User: The target is a cyclin-like domain-containing protein from the moss Physcomitrium patens, possibly just one domain of it.

Target sequence: MVVPQRPNPQAGGETCAETCINVFFQKVLKLAAVRIRNLCERLQQSQQVVERVNRALHHALNHETGLFFNRHIDQIILCCVYGICKVSKVNVTFRDIIYHYRKQPQCKPYVFRNVLLDGSVVWRSGKAGQETGDIIRFYNEVFVPSTKSFLLQVGSSAGVAVPSSVGVPYERNQGEGDPLSW

Starting 72-residue minibinder: MSKEEKELLLEIDKTIKQFLKVIKKVEEKHKKGDDDEDITDEQIQKKLFKLFTIIMIIRKEIEEVKEELKKQ

The predicted pose of the binder on its target:
């Protein structure tokens, strides 16, 4: 079948738009993998942690894509790094993560200072729903609720006994107190 | 930004351009009433709108890379 043409008239596969979306996501995943590797190397994390962080980002991009809307991909990467380290019983804090992230020449402070929070929890006083908060607030209020079950799955497959509370919201403590006052 | 990151961002730029061409073709078909039901599916349209903001943010990084290359 040579003429007229296509794109693809048969019904059994992806549309041309779906193919473009999938190619785009694959390229975004490659970019994320480079950034995750570089950050995790600075954090002196094992290849197992790197692989699990990549799995978490892959899952978020495919199944929790709304996390990425109006947000910098690095905001999601930082949360994946923290979440995976937490469920893997690795002692890494957001302060550690931000410290090493800031050393990258492309660092933009708003990535960890001004993360869009979902405006659905903003009260009805006429505010326009563009609430922002620091990366820790975003992790606890938005990222964990969307990703907790997956993060726990990744943690339990590591052969580490993970209490069910390990993947729960991070509460700010005084020892990490103000890495985000930057 | 590493050289590897810059190269990937430029590859993503090519992918975004292809994506925009596809969306333009989809809009032209929809305007003529020649609907592919998958293309007019509300769920697919929501996925496309969801991706638009990701594209806009990554394009900012791509423009920074392009400006850096001009200075070299």
């Amino acid at each position: 079948m040579v003429v007229p043409q296509r794109p693809n008239p048969q019904a059994g596969g992806e549309t041309c738009a779906e193919t473009c979306i999938n190619v785009f996501f694959q390229k975004v995943l490659k970019l994320a993998a480079v950034r995750i590797r570089n950050l995790c190397e600075r954090l002196q994390q094992s290849q197992q942690v790197v692989e699990r962080v990549n799995r978490a980002l892959h899952h978020a991009l495919n199944h929790e894509t709304g996390l990425f809307f109006n947000r910098h991909i690095d905001q999601i990467i930082l949360c994946c790094v923290y979440g995976i380290c937490k469920v893997s019983k690795v002692n890494v804090t957001f302060r550690d993560i931000i410290y090493h992230y800031r050393k990258q020449p492309q660092c933009k402070p708003y990535v960890f200072r001004n993360v869009l929070l979902d405006g659905s929890v903003v009260w009805r006083s006429g505010k326009a729903g563009q609430e922002t908060g620091d990366i820790i607030r975003f992790y606890n209020e938005v990222f964990v609720p969307s990703t907790k079950s997956f993060l726990l799955q990744v943690g339990s497959s590591a052969g580490v006994a993970v209490p069910s509370s390990v993947g729960v919201p991070y509460e700010r403590n005084q020892g990490e107190g103000d890495p985000l006052s930057w | 930004m590493s050289k590897e990151e810059k190269e990937l961002l430029l590859e993503i730029d090519k992918t975004i351009k292809q994506f925009l061409k596809v969306i333009k073709k989809v809009e032209e078909k929809h305007k003529k009433g020649d609907d592919d039901e998958d293309i007019t599916d509300e769920q697919i349209q929501k996925k496309l709108f969801k991706l638009f903001t990701i594209i806009m943010i990554i394009r900012k990084e791509i423009e920074e890379v392009k400006e850096e290359l001009k200075k070299q």

What is the site like?

Model: It is mostly helical, with a hydrophobic patch around target Phe24, Leu31 and Phe68, bordered by Lys27, Arg35 and Arg37. Two binder helices lie across it. All structures and outcomes here are computed, and none has been checked by experiment.

User: The first step is V22E, L51M and I54Y. In helix 1, Val22 touches target Cys16, Ala17 and Cys20; in helix 2, Leu51 touches target Ile21 and Phe25, and Ile54 target Phe24, Phe68 and Phe69. Is this a downgrade?

Model: No, essentially a lateral move in the predictions, so the start remains the current lead. Glu22 loses target Cys20, Met51 trades target Phe25 for Phe24, and Tyr54 hydrogen-bonds to the target's Leu61 backbone. Gains and losses may cancel.

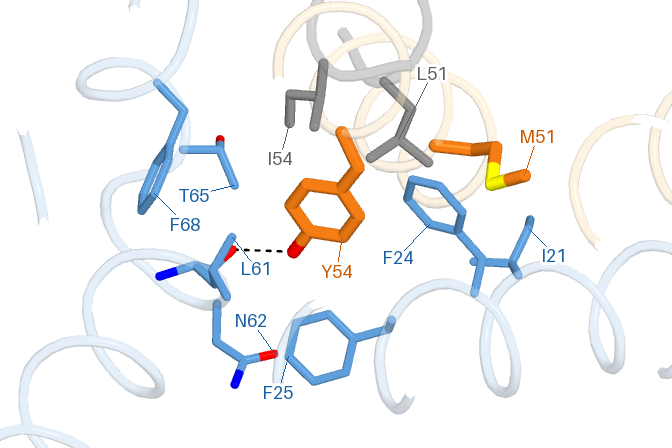
I54Y and L51M near target Ile21, Phe24 and Leu61, with old side chains gray, new ones orange and target residues blue. Only one of the repeated predictions is pictured each time, with dashes for its possible hydrogen bonds; the discussion ignores those that don't recur across predictions.

User: Next come E5W, K50M and I54N. Binder Glu5 forms a salt bridge with target Arg35, Lys50 touches target Phe69, and Ile54 meets the phenylalanines. Is binding better or worse?

Model: Far worse, as predicted, with no reliable placement of the binder. Losing the salt bridge or putting polar asparagine against aromatic rings could be responsible.

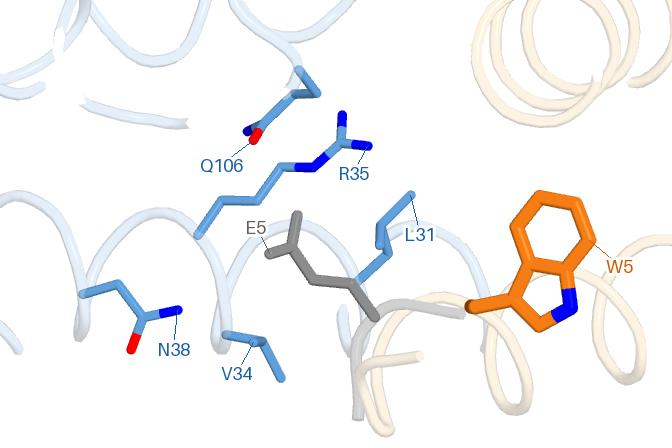
E5W laid onto the earlier pose, near target Leu31 and Arg35.

User: Does E5Q alone favor or disfavor binding? Besides pairing with target Arg35, this helix 1 glutamate rests on target Leu31.

Model: It favors predicted binding and becomes the current lead. Gln5 keeps the leucine contact and hydrogen-bonds to target Arg35 and Gln106, while binder Met1 gains a backbone hydrogen bond with target Pro105. The amide can both donate and accept hydrogen bonds, which may help secure this end.

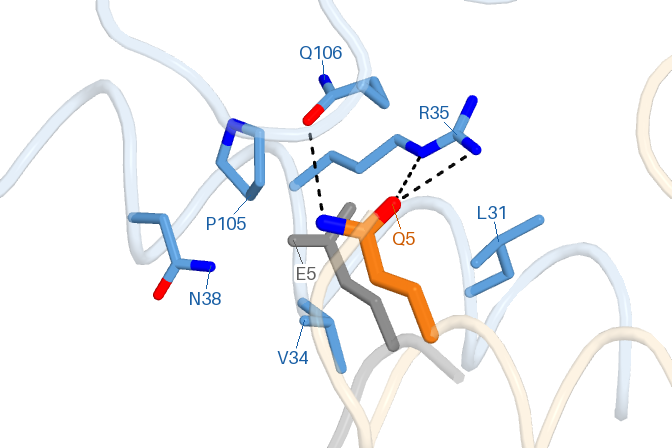
E5Q beside target Leu31, Arg35 and Gln106.

User: Take Q5H, E11R and K50H. Gln5 makes those hydrogen bonds, Glu11 pairs with target Lys27, and Lys50 now bonds to the target's Asn62 backbone. True or false: these replacements favor binding.

Model: False; they are expected to disfavor it. The binder sits differently, and none of the new residues holds a lasting contact. Arginine may be repelled by target Lys27, though its effect is not isolated.

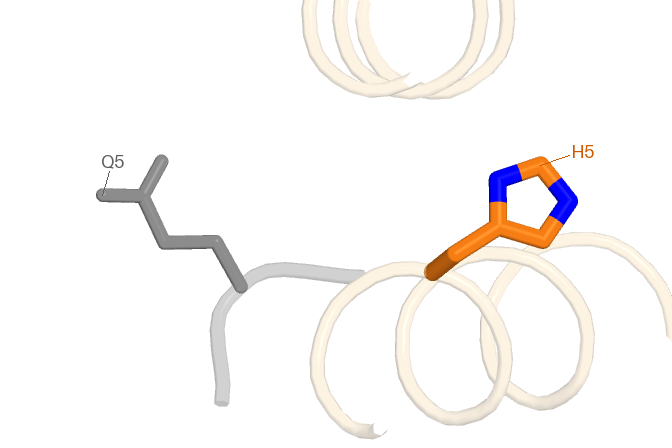
Q5H with the old binder laid onto the new pose and no target residue close enough to draw.

User: Would E37R with T53I be a step backward? Glu37, in the binder's loop, has no stable partner, while Thr53 lies against target Thr65, Phe68 and Phe69.

Model: No, a predicted step forward, and both join the current lead. Binder Arg37 stays unengaged, Ile53 keeps the same neighbors, and Ile54 gains target Thr65. Isoleucine plausibly suits the aromatic surface better, but the loop's charge could also matter.

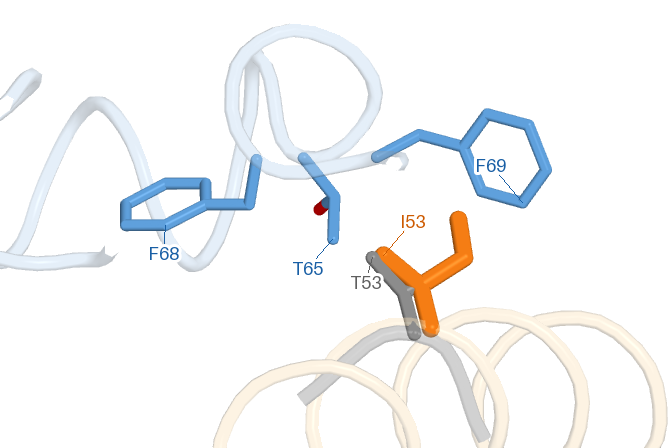
T53I against target Thr65, Phe68 and Phe69.

User: Binder Leu9 touches target Leu31, and Ile57 touches target Phe68. Should L9W with I57W count as a downgrade?

Model: Yes, a large predicted downgrade, leaving no trustworthy pose. One or both tryptophans may be too bulky to fit.

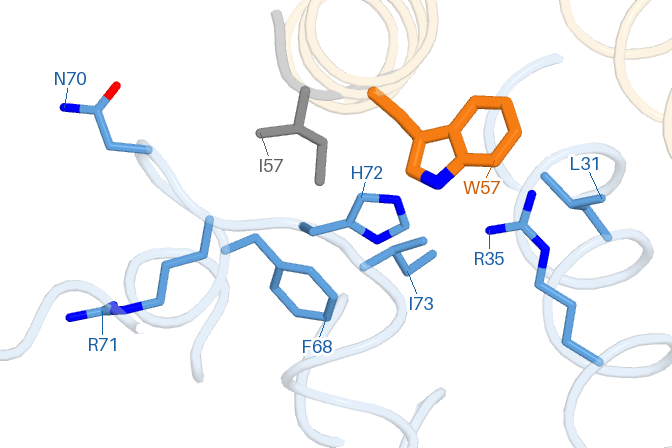
I57W laid onto the earlier pose, near target Phe68, His72 and Ile73.

User: Now I12A, I16G and R37E. Ile12 nestles among target Phe24, Lys27, Val28 and Leu31, Ile16 meets target Phe24, and binder Arg37 is free. Better or worse?

Model: Worse, by prediction. Ala12 only grazes target Phe24 and Lys27, and Gly16 hardly reaches that ring. The shorter residues probably leave the patch poorly covered, and glycine can destabilize a helix.

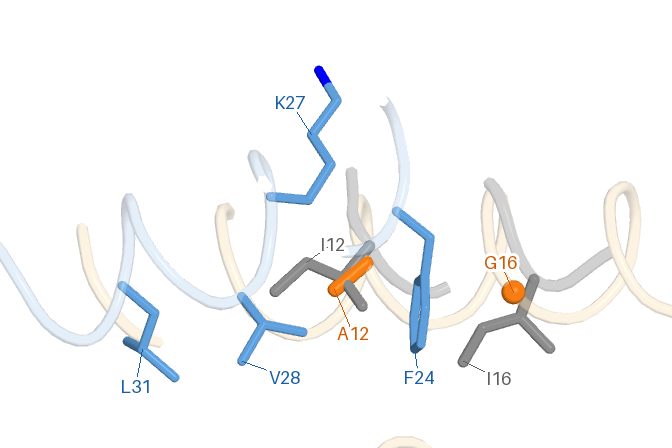
I12A and I16G facing target Phe24, Lys27, Val28 and Leu31.

User: Comment on E4D with I54Q. Glu4 touches target Val34 and pairs with target Arg37; Ile54 sits among target Phe24, Phe25, Val28, Leu61, Thr65 and Phe68.

Model: They strongly disfavor modelled binding. Asp4 loses its hold, and Gln54 retains only target Phe24. Aspartate may be too short for the salt bridge, and glutamine too polar for the pocket.

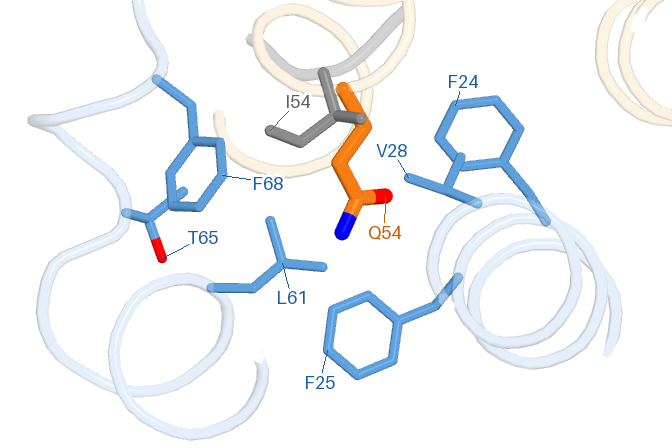
I54Q amid target Phe24, Phe25, Leu61 and Phe68.

User: Binder Gln5 hydrogen-bonds to target Arg35 and Gln106, and helix 2's Glu61 pairs with that same arginine. True or false: Q5D with E61A favors binding.

Model: False; predicted binding is far worse, and no convincing pose emerges. Changing both partners of target Arg35 may leave it unsatisfied.

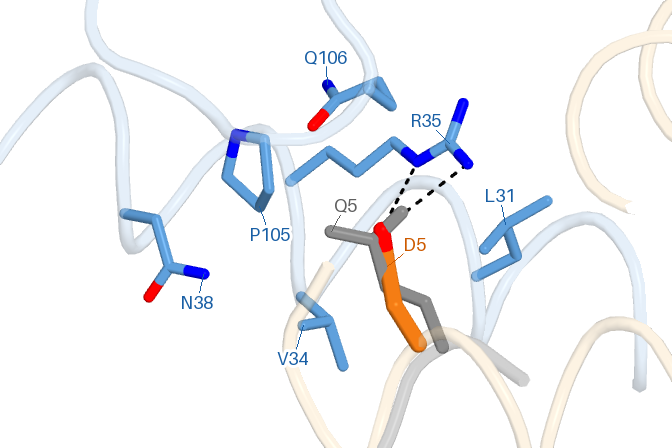
Q5D near target Leu31, Arg35 and Gln106.

User: Would R37E, K50R and L51A set the binder back? Its Arg37 is unengaged, Lys50 contacts target Thr65 and the Asn62 backbone, and Leu51 rests on target Phe24 and Phe25.

Model: No, they are a computed advance and form the current lead. The restored Glu37 now hydrogen-bonds to the backbone of target Cys16 and Ala17. Arg50 keeps target Thr65, while Ala51 and Leu48 meet target Ile21. A smaller residue at 51 may let the binder settle so that its loop reaches the target, but no replacement is tested alone.

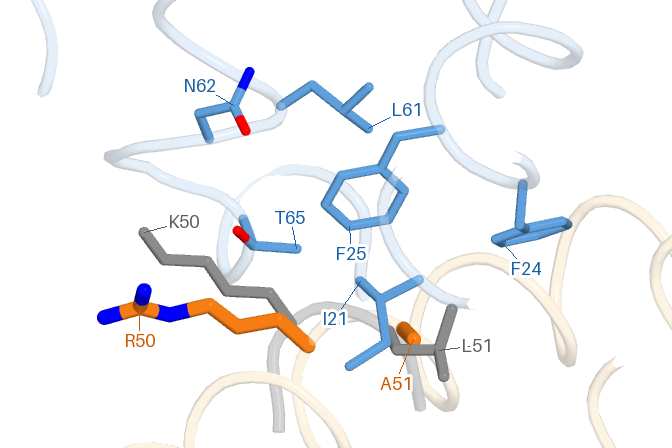
K50R and L51A near target Ile21, Phe24 and Thr65.

User: Consider L8I, I39F and I55L. Leu8 touches target Lys30, Leu31 and Val34, the loop's Ile39 brushes target Ala17, and Ile55 meets target Phe24. Is this variant a downgrade?

Model: Yes, a predicted downgrade. Ile8 loses target Val34, Phe39 finds no lasting partner, and Leu55 only skims target Phe24. Shape seems to matter even among hydrophobic side chains.

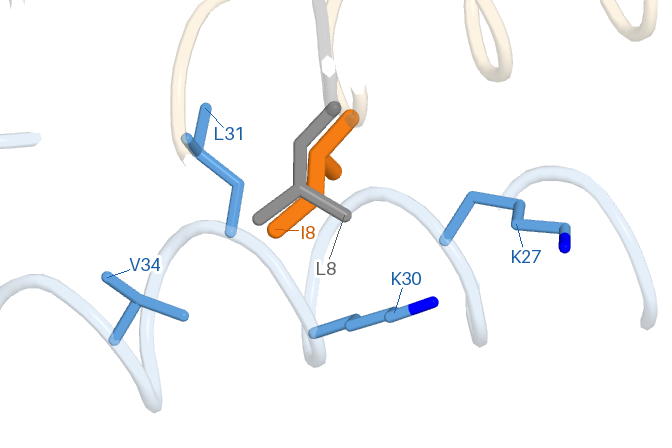
L8I beside target Lys30, Leu31 and Val34.

User: Do S2L and Q5E leave binding better or worse? Near the binder's tip, Ser2 touches target Pro105, and Gln5 bonds to target Arg35 and Gln106.

Model: Neither; predicted binding looks about equal, and the current lead stays. Leu2 grazes target Asn38, and Glu5 regains its salt bridge. Met1's bond to target Pro105 disappears, but helix 2 gains target Phe69 and Ile73. Glutamine's earlier advantage may therefore depend on context.

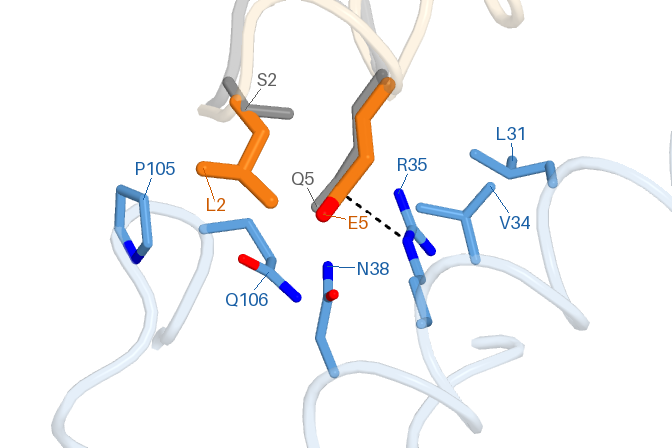
Q5E and S2L near target Arg35, Asn38 and Pro105.

User: Do M1Q, E61Y and E64W favor or disfavor binding? Met1 contacts target Pro105 and Gln106, while Glu61 and Glu64 pair with target Arg35 and Lys108, respectively.

Model: They heavily disfavor predicted binding. The pose shifts, Gln1 only brushes target Arg37 and Asn38, and neither aromatic residue engages. The lost salt bridges are a likely contributor.

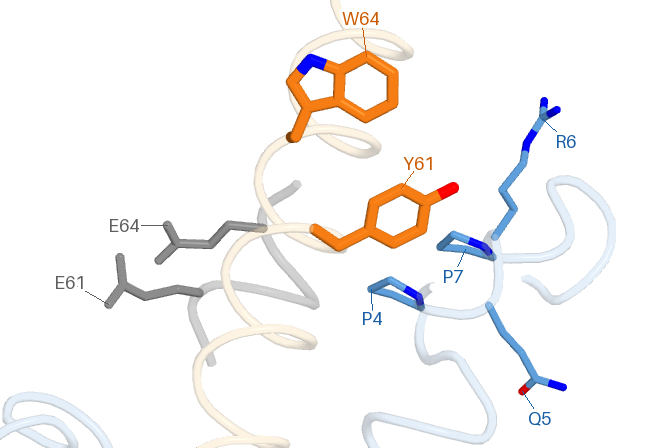
E61Y and E64W with the old binder laid onto the new pose, near target Pro4, Gln5, Arg6 and Pro7.

User: Binder Glu4 pairs with target Arg37, Leu48 touches target Ile21, and Ile53 covers target Thr65, Phe68 and Phe69. True or false: E4D, L48F and I53M favor binding.

Model: False; modelled binding worsens. Phe48 adds target Ala17, but Asp4 disengages and Met53 loses target Phe68. Again, aspartate appears to lack the reach.

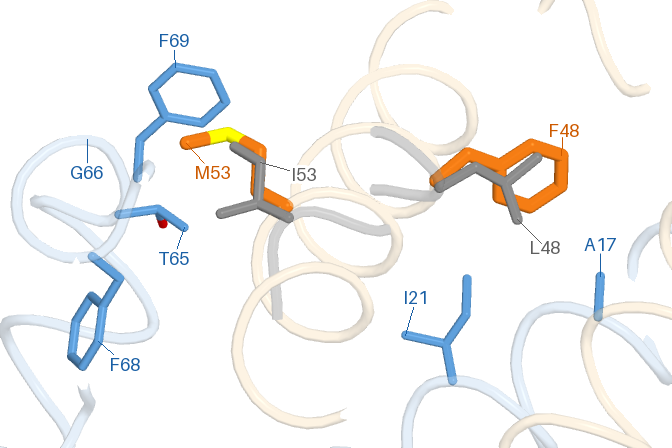
I53M and L48F near target Ala17, Ile21, Phe68 and Phe69.

User: Would F19E with R50D be a step backward? In helix 1, Phe19 lies on target Cys20 and Ile21; in helix 2, Arg50 touches target Thr65.

Model: Yes, expected binding worsens sharply. The binder shifts, Glu19 keeps only target Cys20, and Asp50 moves to target Ile21. Placing carboxylates against this nonpolar surface is probably costly.

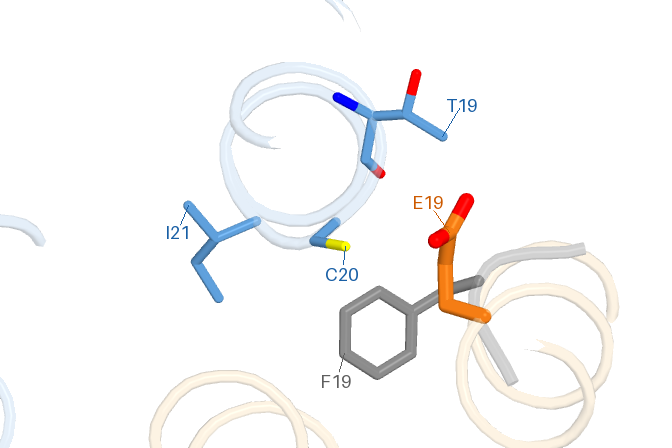
F19E beside target Thr19, Cys20 and Ile21.

User: Is R50I alone, replacing that arginine on target Thr65, a downgrade?

Model: No, a sideways move in the predictions, and it is not kept. Ile50 adds target Phe68 and Phe69, but the binder's tip releases target Pro105 and Ile12 loses target Phe24, possibly offsetting the gain.

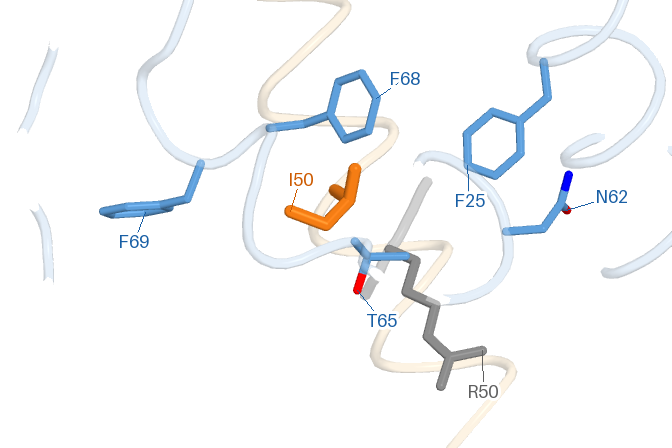
R50I near target Thr65, Phe68 and Phe69.

User: Which design is best overall?

Model: The one carrying E5Q, K50R, L51A and T53I, with position 37 back at glutamate. It is predicted to bind far better than the start, through a confidently modelled interface.

Final sequence: MSKEQKELLLEIDKTIKQFLKVIKKVEEKHKKGDDDEDITDEQIQKKLFRAFIIIMIIRKEIEEVKEELKKQ

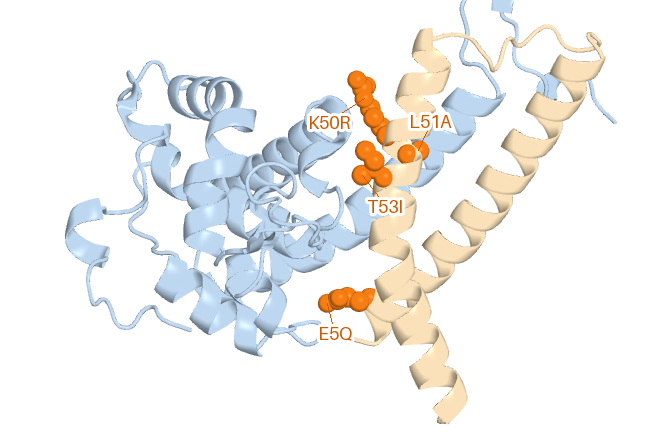
The final complex, with the target pale blue, the binder pale orange and side chains that differ from the start as orange spheres.

User: What does this target want from a binder?

Model: The predictions favor a well-fitted hydrophobic center, though most replacements come in groups, so individual preferences are inferred. Binder Ile12, Ile16, Ile54 and Ile55 surround target Phe24, Leu8 and Leu9 cover target Leu31, and Ile53 and Ile57 meet target Phe68. Binder Phe19 and a small Ala51 fit against target Ile21.

At the rim, they favor binder glutamates at 4, 11, 61 and 64, facing target Arg37, Lys27, Arg35 and Lys108, with another at 37 reaching the target backbone. Binder position 5 accepts glutamine or glutamate, and position 50 arginine or isoleucine.

They disfavor designs that shrink binder positions 12 and 16, put an amide at 54 or acids at 19 and 50, crowd 9 and 57 with tryptophan, or shorten or remove the side chains that reach the target's positive charges.